# Editing a minibinder against RsfS

The surface this binder covered on RsfS, a ribosomal silencing factor from Chloroflexota, ran from a tyrosine-bearing loop, across strands mixing acidic and hydrophobic side chains, to a helical patch rich in aromatic rings.

Target sequence: MNKLENSNSLDLSRRIVDIASDQKADDILLLDVRSQIYYTDFLVFFSMDTDRQINAVVRDIESQLKANGNTLYTKEGLAENGWVVMDFFDVIVHIFKPEVREIYQLEKFFEFGTELVRMI

Starting binder, 70 residues: RVSGEFRKKIIVFLMRIMELIDELGKAGGEPAKERAKQKISDLIKDMKATSEDIKALVEELEAKVEKYMN

Structure prediction before any mutation:
């Protein structure tokens, strides 16, 4: 338990939460899904109001993580559609506009995950 | 750990399934509902066929999707 809680992917996910928080993201959720799914270890969800804010936080996350040796594998979706996904291997980041997040409620499909962070 | 290609398939599936669930919820009549339900069924079938590794995840999510199908 304790070794897994201090893994590189947990540290990465906490760093992403910090970047999102510094960028004034809303409704930040970090889920530990390591014991429930096997395609990743952590899911990060947060909301940003505008295309520019989404694009800015995406650039900031990618830049800061690359400087620490964490390369983005791929990015899916477009800011103008209100949903962007960043794949960092063991951490997947879901960025929504609030209205799209309310429609889809994607995090409800992962309620089995353990909430490590919930910031309103 | 799974391959990046596999994770991408899961991500794309999640994005598509959410679009289809929204389409189903907005359908104004039975023909439109049936078209959306068929697209959802086809997508789930295709994802289950992709690999054994994804099948368990899709089966867990399928129960939640079934509420929209009924």

Every structure here was modelled, and every outcome was predicted from those models rather than measured.

## Trial 1: Gly4 to Ser, Arg7 to Phe

The binder with Gly4 to Ser and Arg7 to Phe was a far weaker predicted hit than the starting design. In helix 1, Arg7 had paired with target Asp87 and lain against Tyr39 and Phe89. Phenylalanine cannot supply that charge, a plausible cause, though the variant could not be placed reliably.

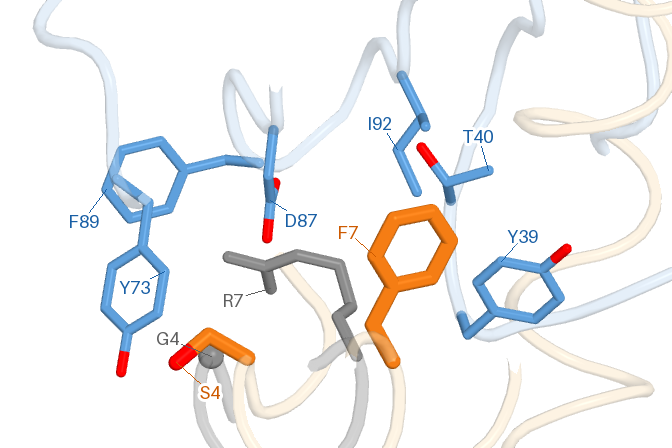
Arg7 to Phe and Gly4 to Ser overlaid on the earlier pose, with old side chains gray, new ones orange and target residues, including Asp87, blue. These views use one predicted model apiece and draw its polar contacts as dashes; the text goes by what most predictions agree on, which may be fewer bonds.

## Trial 2: Lys8 to His, Ile54 to Tyr

Predicted binding under Lys8 to His and Ile54 to Tyr was preserved. In helix 1, histidine traded lysine's salt bridge to target Glu76 for a hydrogen bond, apparently an adequate substitute. In helix 3, position 54 lost only a glancing touch on target Tyr38.

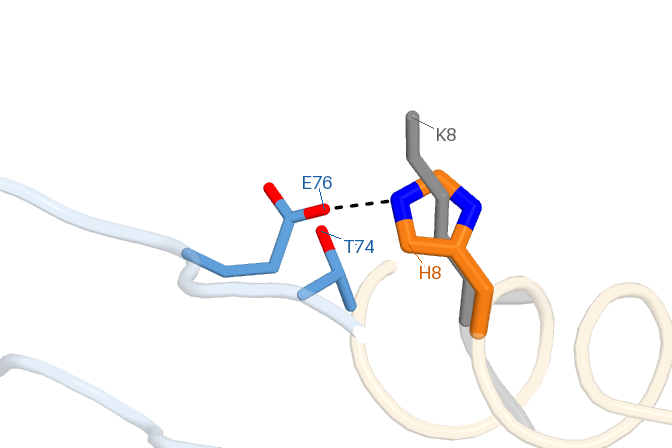
Lys8 to His beside target Thr74 and Glu76.

## Trial 3: Glu5 to Ala, Arg7 to Asn, Asp53 to Trp

With Glu5 to Ala, Arg7 to Asn and Asp53 to Trp, modelled binding came out far weaker. The original residues had bonded to target Tyr73, Asp87 and Tyr38, respectively. No trustworthy complex emerged, leaving arginine's lost charge as one suspect.

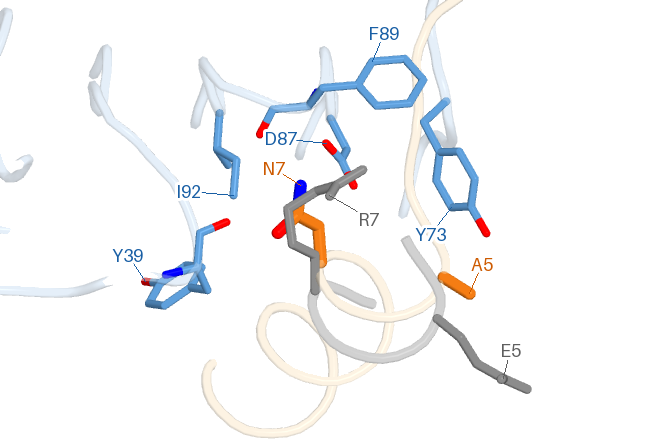
Arg7 to Asn and Glu5 to Ala overlaid on the earlier pose, near target Tyr73 and Asp87.

## Trial 4: Met18 to Leu, Lys64 to Glu

Met18 to Leu and Lys64 to Glu made a weaker predicted hit than the running best. In helix 1, Leu18 kept methionine's target neighbours, Trp83, Tyr104, Leu106 and Phe109, though its branched shape may have fitted less well. In helix 3, Glu64 lost lysine's hydrogen bond to the target's Lys108 backbone.

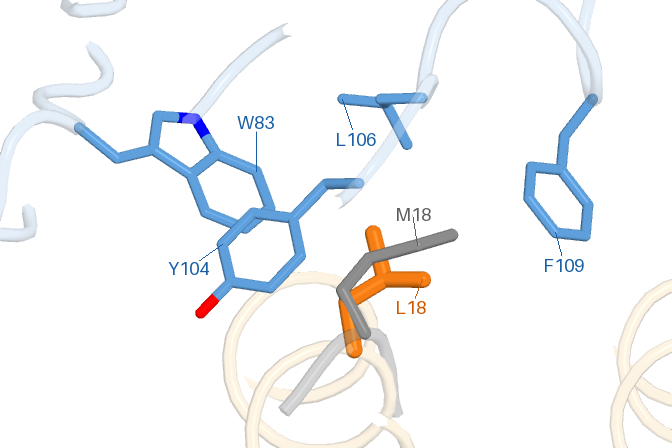
Met18 to Leu among target Trp83, Tyr104, Leu106 and Phe109.

## Trial 5: Lys8 to His, Met47 to Pro

Computed binding under Lys8 to His and Met47 to Pro improved, and both were carried forward. His8 hydrogen-bonded to target Glu76 and rested against Thr74, while Pro47 grazed target Tyr38. Since His8 brought no gain in trial 2, proline may have helped by stiffening its loop, although that trial also changed position 54.

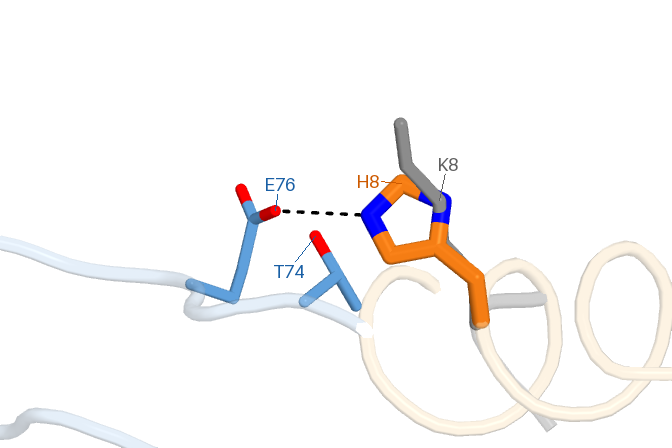
Lys8 to His with target Thr74 and Glu76.

## Trial 6: Arg1 to Lys, Met18 to Gly, Lys37 to Leu

With Arg1 to Lys, Met18 to Gly and Lys37 to Leu, predicted binding came out far weaker. Position 1 switched its salt bridge from target Asp90 to Asp41, and position 37 stayed on target Phe109. Gly18 surrendered nearly all of methionine's hydrophobic packing, probably the costliest change.

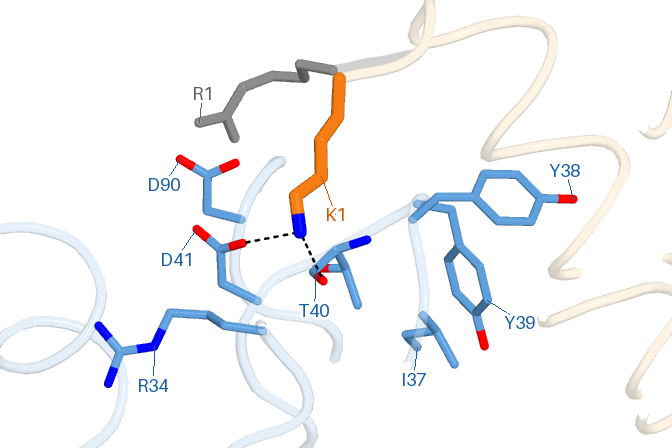
Arg1 to Lys near target Thr40, Asp41 and Asp90.

## Trial 7: Arg7 to Lys, Lys37 to Glu

The binder with Arg7 to Lys and Lys37 to Glu was a weaker predicted hit. Lys7 bonded to the target's Phe89 backbone but lost Asp87 and Ile92, suggesting that arginine's reach and shape mattered alongside its charge. A new salt bridge from Glu37, in helix 2, to target Lys108 did not compensate.

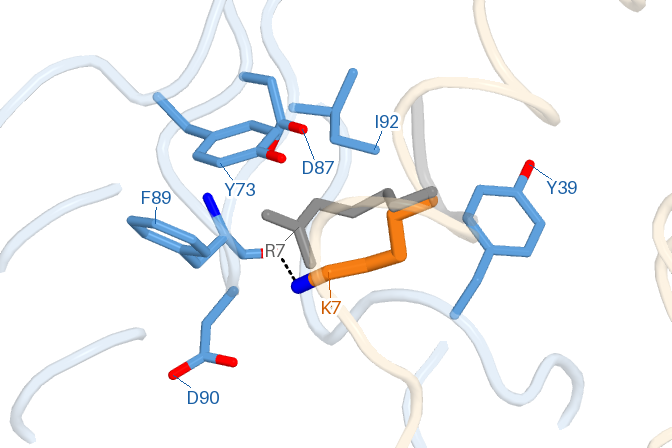
Arg7 to Lys near target Asp87, Phe89 and Ile92.

## Trial 8: Val2 to Ala, His8 to Thr, Met15 to Tyr

Modelled binding under Val2 to Ala, His8 to Thr and Met15 to Tyr was severely impaired. The smaller Ala2 and Thr8 lost target Tyr39 and Glu76, respectively. Midway along helix 1, Tyr15 bonded to the target's Trp83 backbone but left Glu76 and Val85, perhaps too bulky to lie where methionine had.

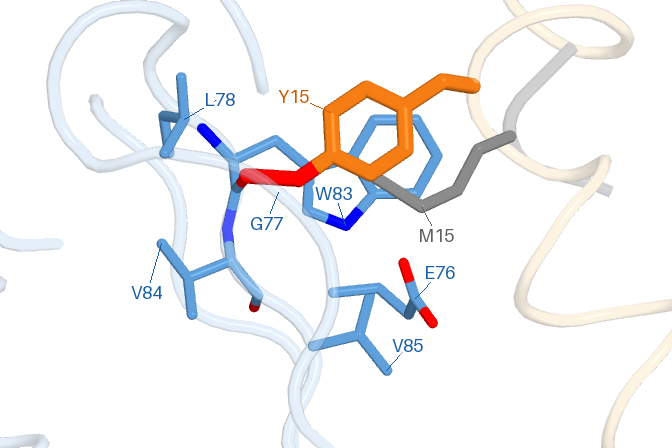
Met15 to Tyr near target Glu76, Trp83 and Val85.

## Trial 9: Gly4 to Leu, Ile11 to Met

With Gly4 to Leu and Ile11 to Met, computed binding came out far weaker. Leu4 reached target Phe89, while Met11 gained target Tyr39 but left Glu76, Val85 and Asp87. Binder Arg1, Glu5 and Phe6 also lost contacts, suggesting that helix 1 had shifted.

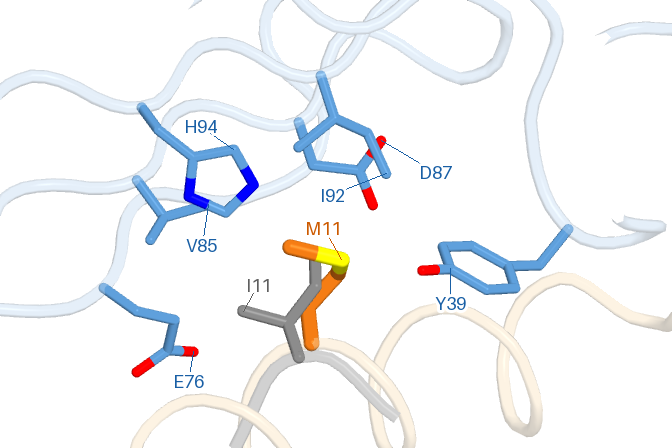
Ile11 to Met among target Tyr39, Val85 and Ile92.

## Trial 10: Lys37 to Arg, Ala49 to Phe

Lys37 to Arg and Ala49 to Phe gave a weaker predicted hit. Neither new residue held a steady contact, whereas Lys37 had leaned on target Phe109. Binder Ile40 and Ile44 also left target Phe109 and Phe110, so helix 2 may have loosened, even as helix 3 gained contact.

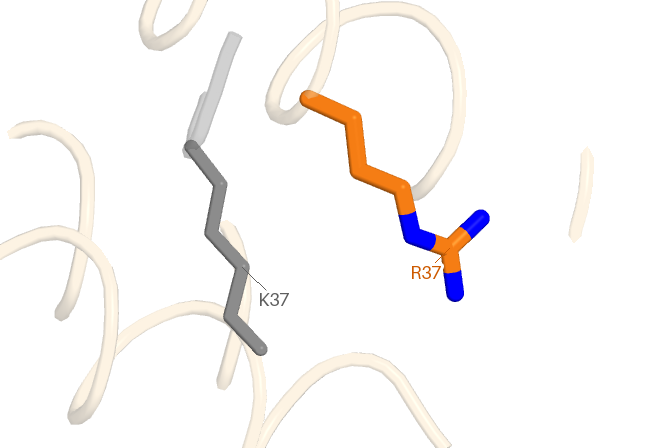
Lys37 to Arg, with the old binder overlaid on the new pose and no target residue near enough to draw.

## Trial 11: Glu5 to Lys, Ile11 to Gln, Glu19 to Gln

Predicted binding under Glu5 to Lys, Ile11 to Gln and Glu19 to Gln was preserved. Lys5 kept the backbone hydrogen bond to target Tyr73, and position 19 remained peripheral. Gln11, although polar, retained target Val85 and Ile92, which may explain why it was tolerated.

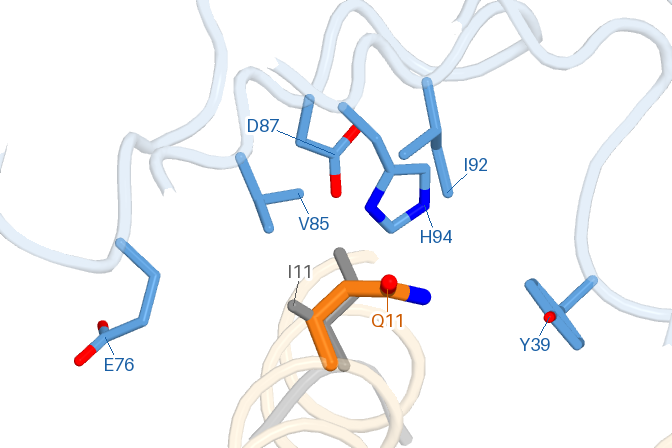
Ile11 to Gln near target Val85 and Ile92.

## Trial 12: Ile40 to Leu, Asp53 to Ser, Met69 to Lys

With Ile40 to Leu, Asp53 to Ser and Met69 to Lys, modelled binding came out stronger, and all were kept. Position 40 sat against target Phe109 before and after, while the two helix 3 positions had no lasting target contact. The contacts did not explain the gain.

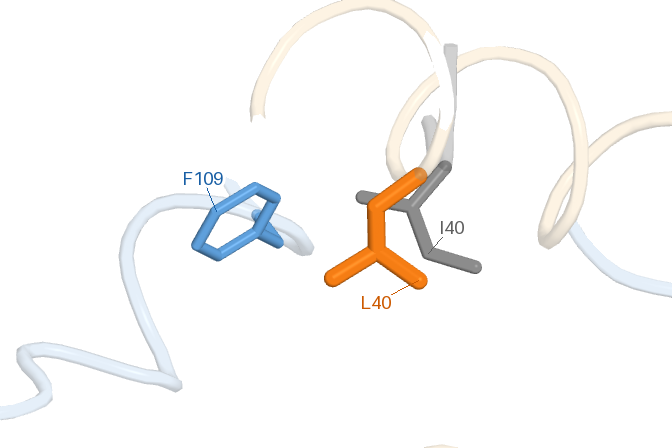
Ile40 to Leu beside target Phe109.

## Trial 13: Gly4 to Val, His8 to Tyr

The binder with Gly4 to Val and His8 to Tyr was a weaker predicted hit. Val4 added packing against target Tyr73 and Phe89, but binder Glu5 lost its bond to Tyr73. Tyr8 also lacked histidine's hydrogen bond to target Glu76, possibly leaving that acid poorly satisfied.

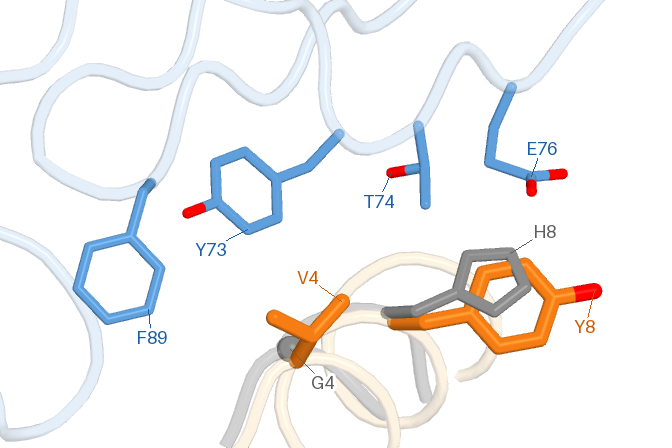
His8 to Tyr and Gly4 to Val near target Tyr73, Glu76 and Phe89.

## Trial 14: Glu5 to Arg, Arg7 to Trp, Leu40 to Asn

Computed binding under Glu5 to Arg, Arg7 to Trp and Leu40 to Asn was badly impaired. The pose was too uncertain to read, but tryptophan cannot form a salt bridge with target Asp87, and polar asparagine seemed a poor partner for target Phe109.

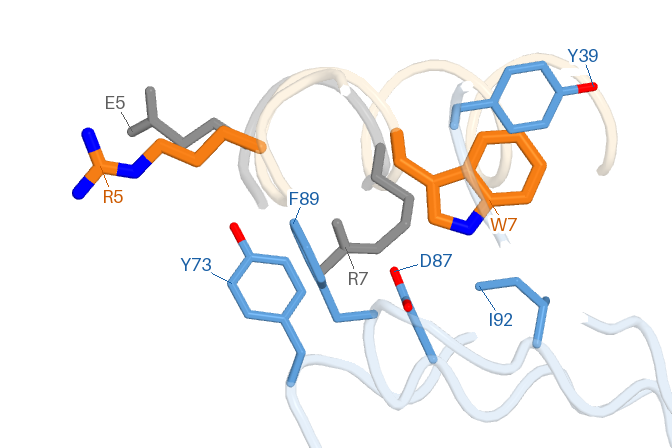
Arg7 to Trp and Glu5 to Arg near target Tyr73 and Asp87.

## Trial 15: Arg1 to Gln, Glu19 to Asn

With Arg1 to Gln and Glu19 to Asn, predicted binding came out about equal to the running best. Position 19 still skimmed target Tyr104. Gln1 gave up salt bridges to target Asp41 and Asp90, suggesting that these pairings at the binder's tip contributed little.

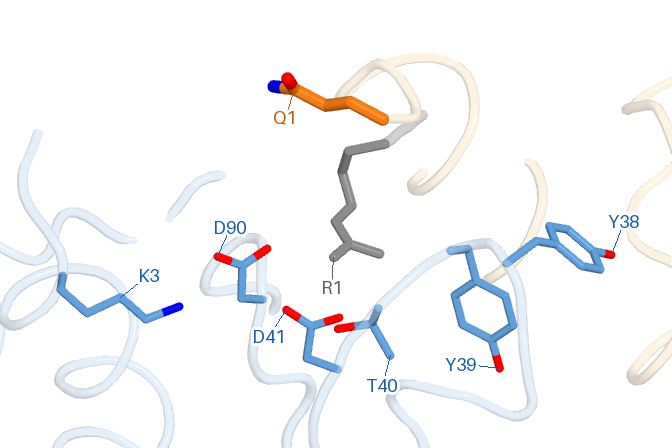
Arg1 to Gln near target Asp41 and Asp90.

## Trial 16: Met18 to Tyr, Glu19 to Gly, Leu40 to Ile

Met18 to Tyr, Glu19 to Gly and Leu40 to Ile made a far weaker predicted hit. The edited positions kept their neighbours, but binder Leu14 and Asp22 lost target Leu106 and Ile103. Tyrosine may have wedged helix 1 outward, or glycine may have destabilized it.

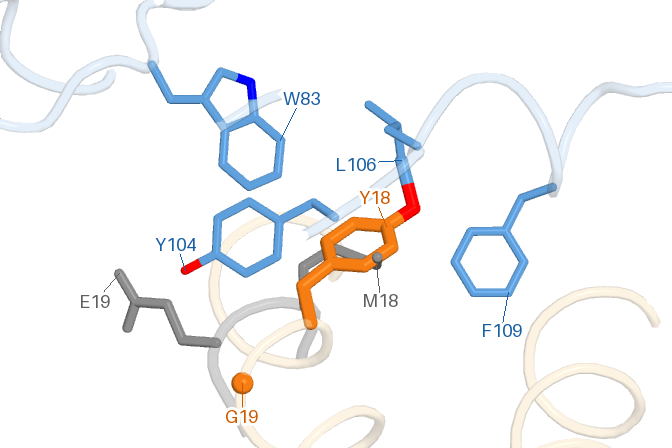
Met18 to Tyr and Glu19 to Gly near target Trp83 and Tyr104.

## Trial 17: Gly4 to Ala, Ala27 to Val, Ile54 to Tyr

Modelled binding under Gly4 to Ala, Ala27 to Val and Ile54 to Tyr improved, giving a new running best. Ala4 settled against target Tyr73, which glycine had only brushed, although binder Glu5 lost its bond there. Val27 made no steady contact, and Tyr54 grazed target Tyr39. Alanine's packing and helix preference may have helped, but its share was not isolated.

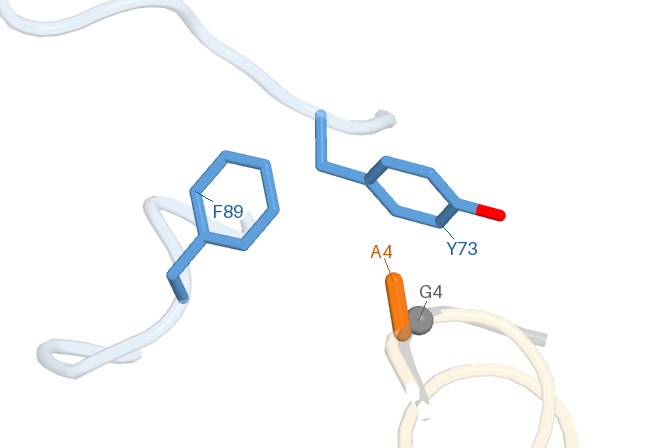
Gly4 to Ala beside target Tyr73 and Phe89.

## Trial 18: Ala4 to Pro, Pro47 to Lys

With Ala4 to Pro and Pro47 to Lys, computed binding came out about equal, and neither was kept. Pro4 added target Phe89, while Lys47 reached target Gln36 and the Ser35 backbone. The extra contacts brought no evident gain.

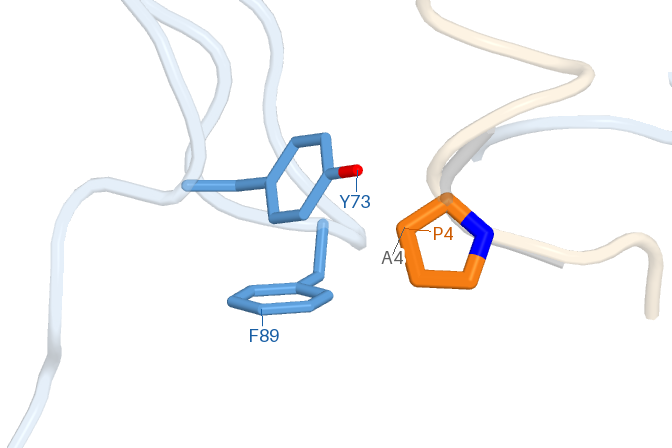
Ala4 to Pro beside target Tyr73 and Phe89.

## The overall best

The design from trial 17 was best, with a confidently modelled interface and far better predicted binding than the start. It carried Gly4 to Ala, Lys8 to His, Ala27 to Val, Ile40 to Leu, Met47 to Pro, Asp53 to Ser, Ile54 to Tyr and Met69 to Lys.

Final binder: RVSAEFRHKIIVFLMRIMELIDELGKVGGEPAKERAKQKLSDLIKDPKATSESYKALVEELEAKVEKYKN

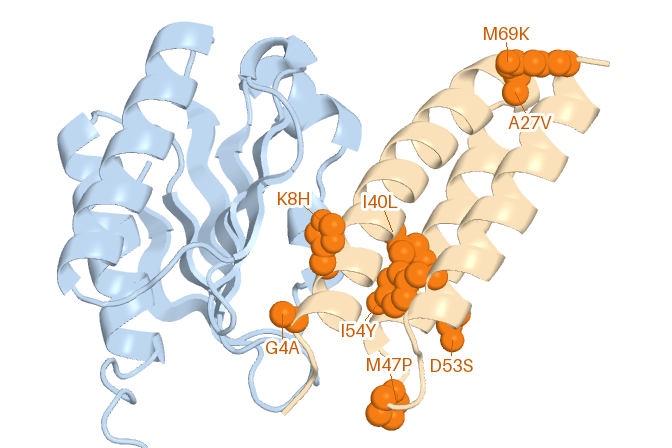
The final complex, with the target pale blue, the binder pale orange and changed side chains as orange spheres.

## What RsfS wants from a binder

Because edits came in groups, these preferences are inferences. Helix 1 carried most of the interface. There the predictions favored arginine at 7 for target Asp87, histidine or lysine at 8 for target Glu76, and a residue at 11 that fitted against target Val85 and Ile92. Flexible methionines at 15 and 18 suited the hydrophobic surface around target Trp83, and compact alanine or proline at 4 suited target Tyr73. In helix 2, they favored keeping Lys37, Leu40 and Ile44 against the patch around target Phe109.

Binder positions 1, 5 and 19 tolerated some polar swaps. The predictions argued against replacing Arg7, putting aromatic rings at 15 or 18, shrinking Met18, or giving up position 8's bond to target Glu76.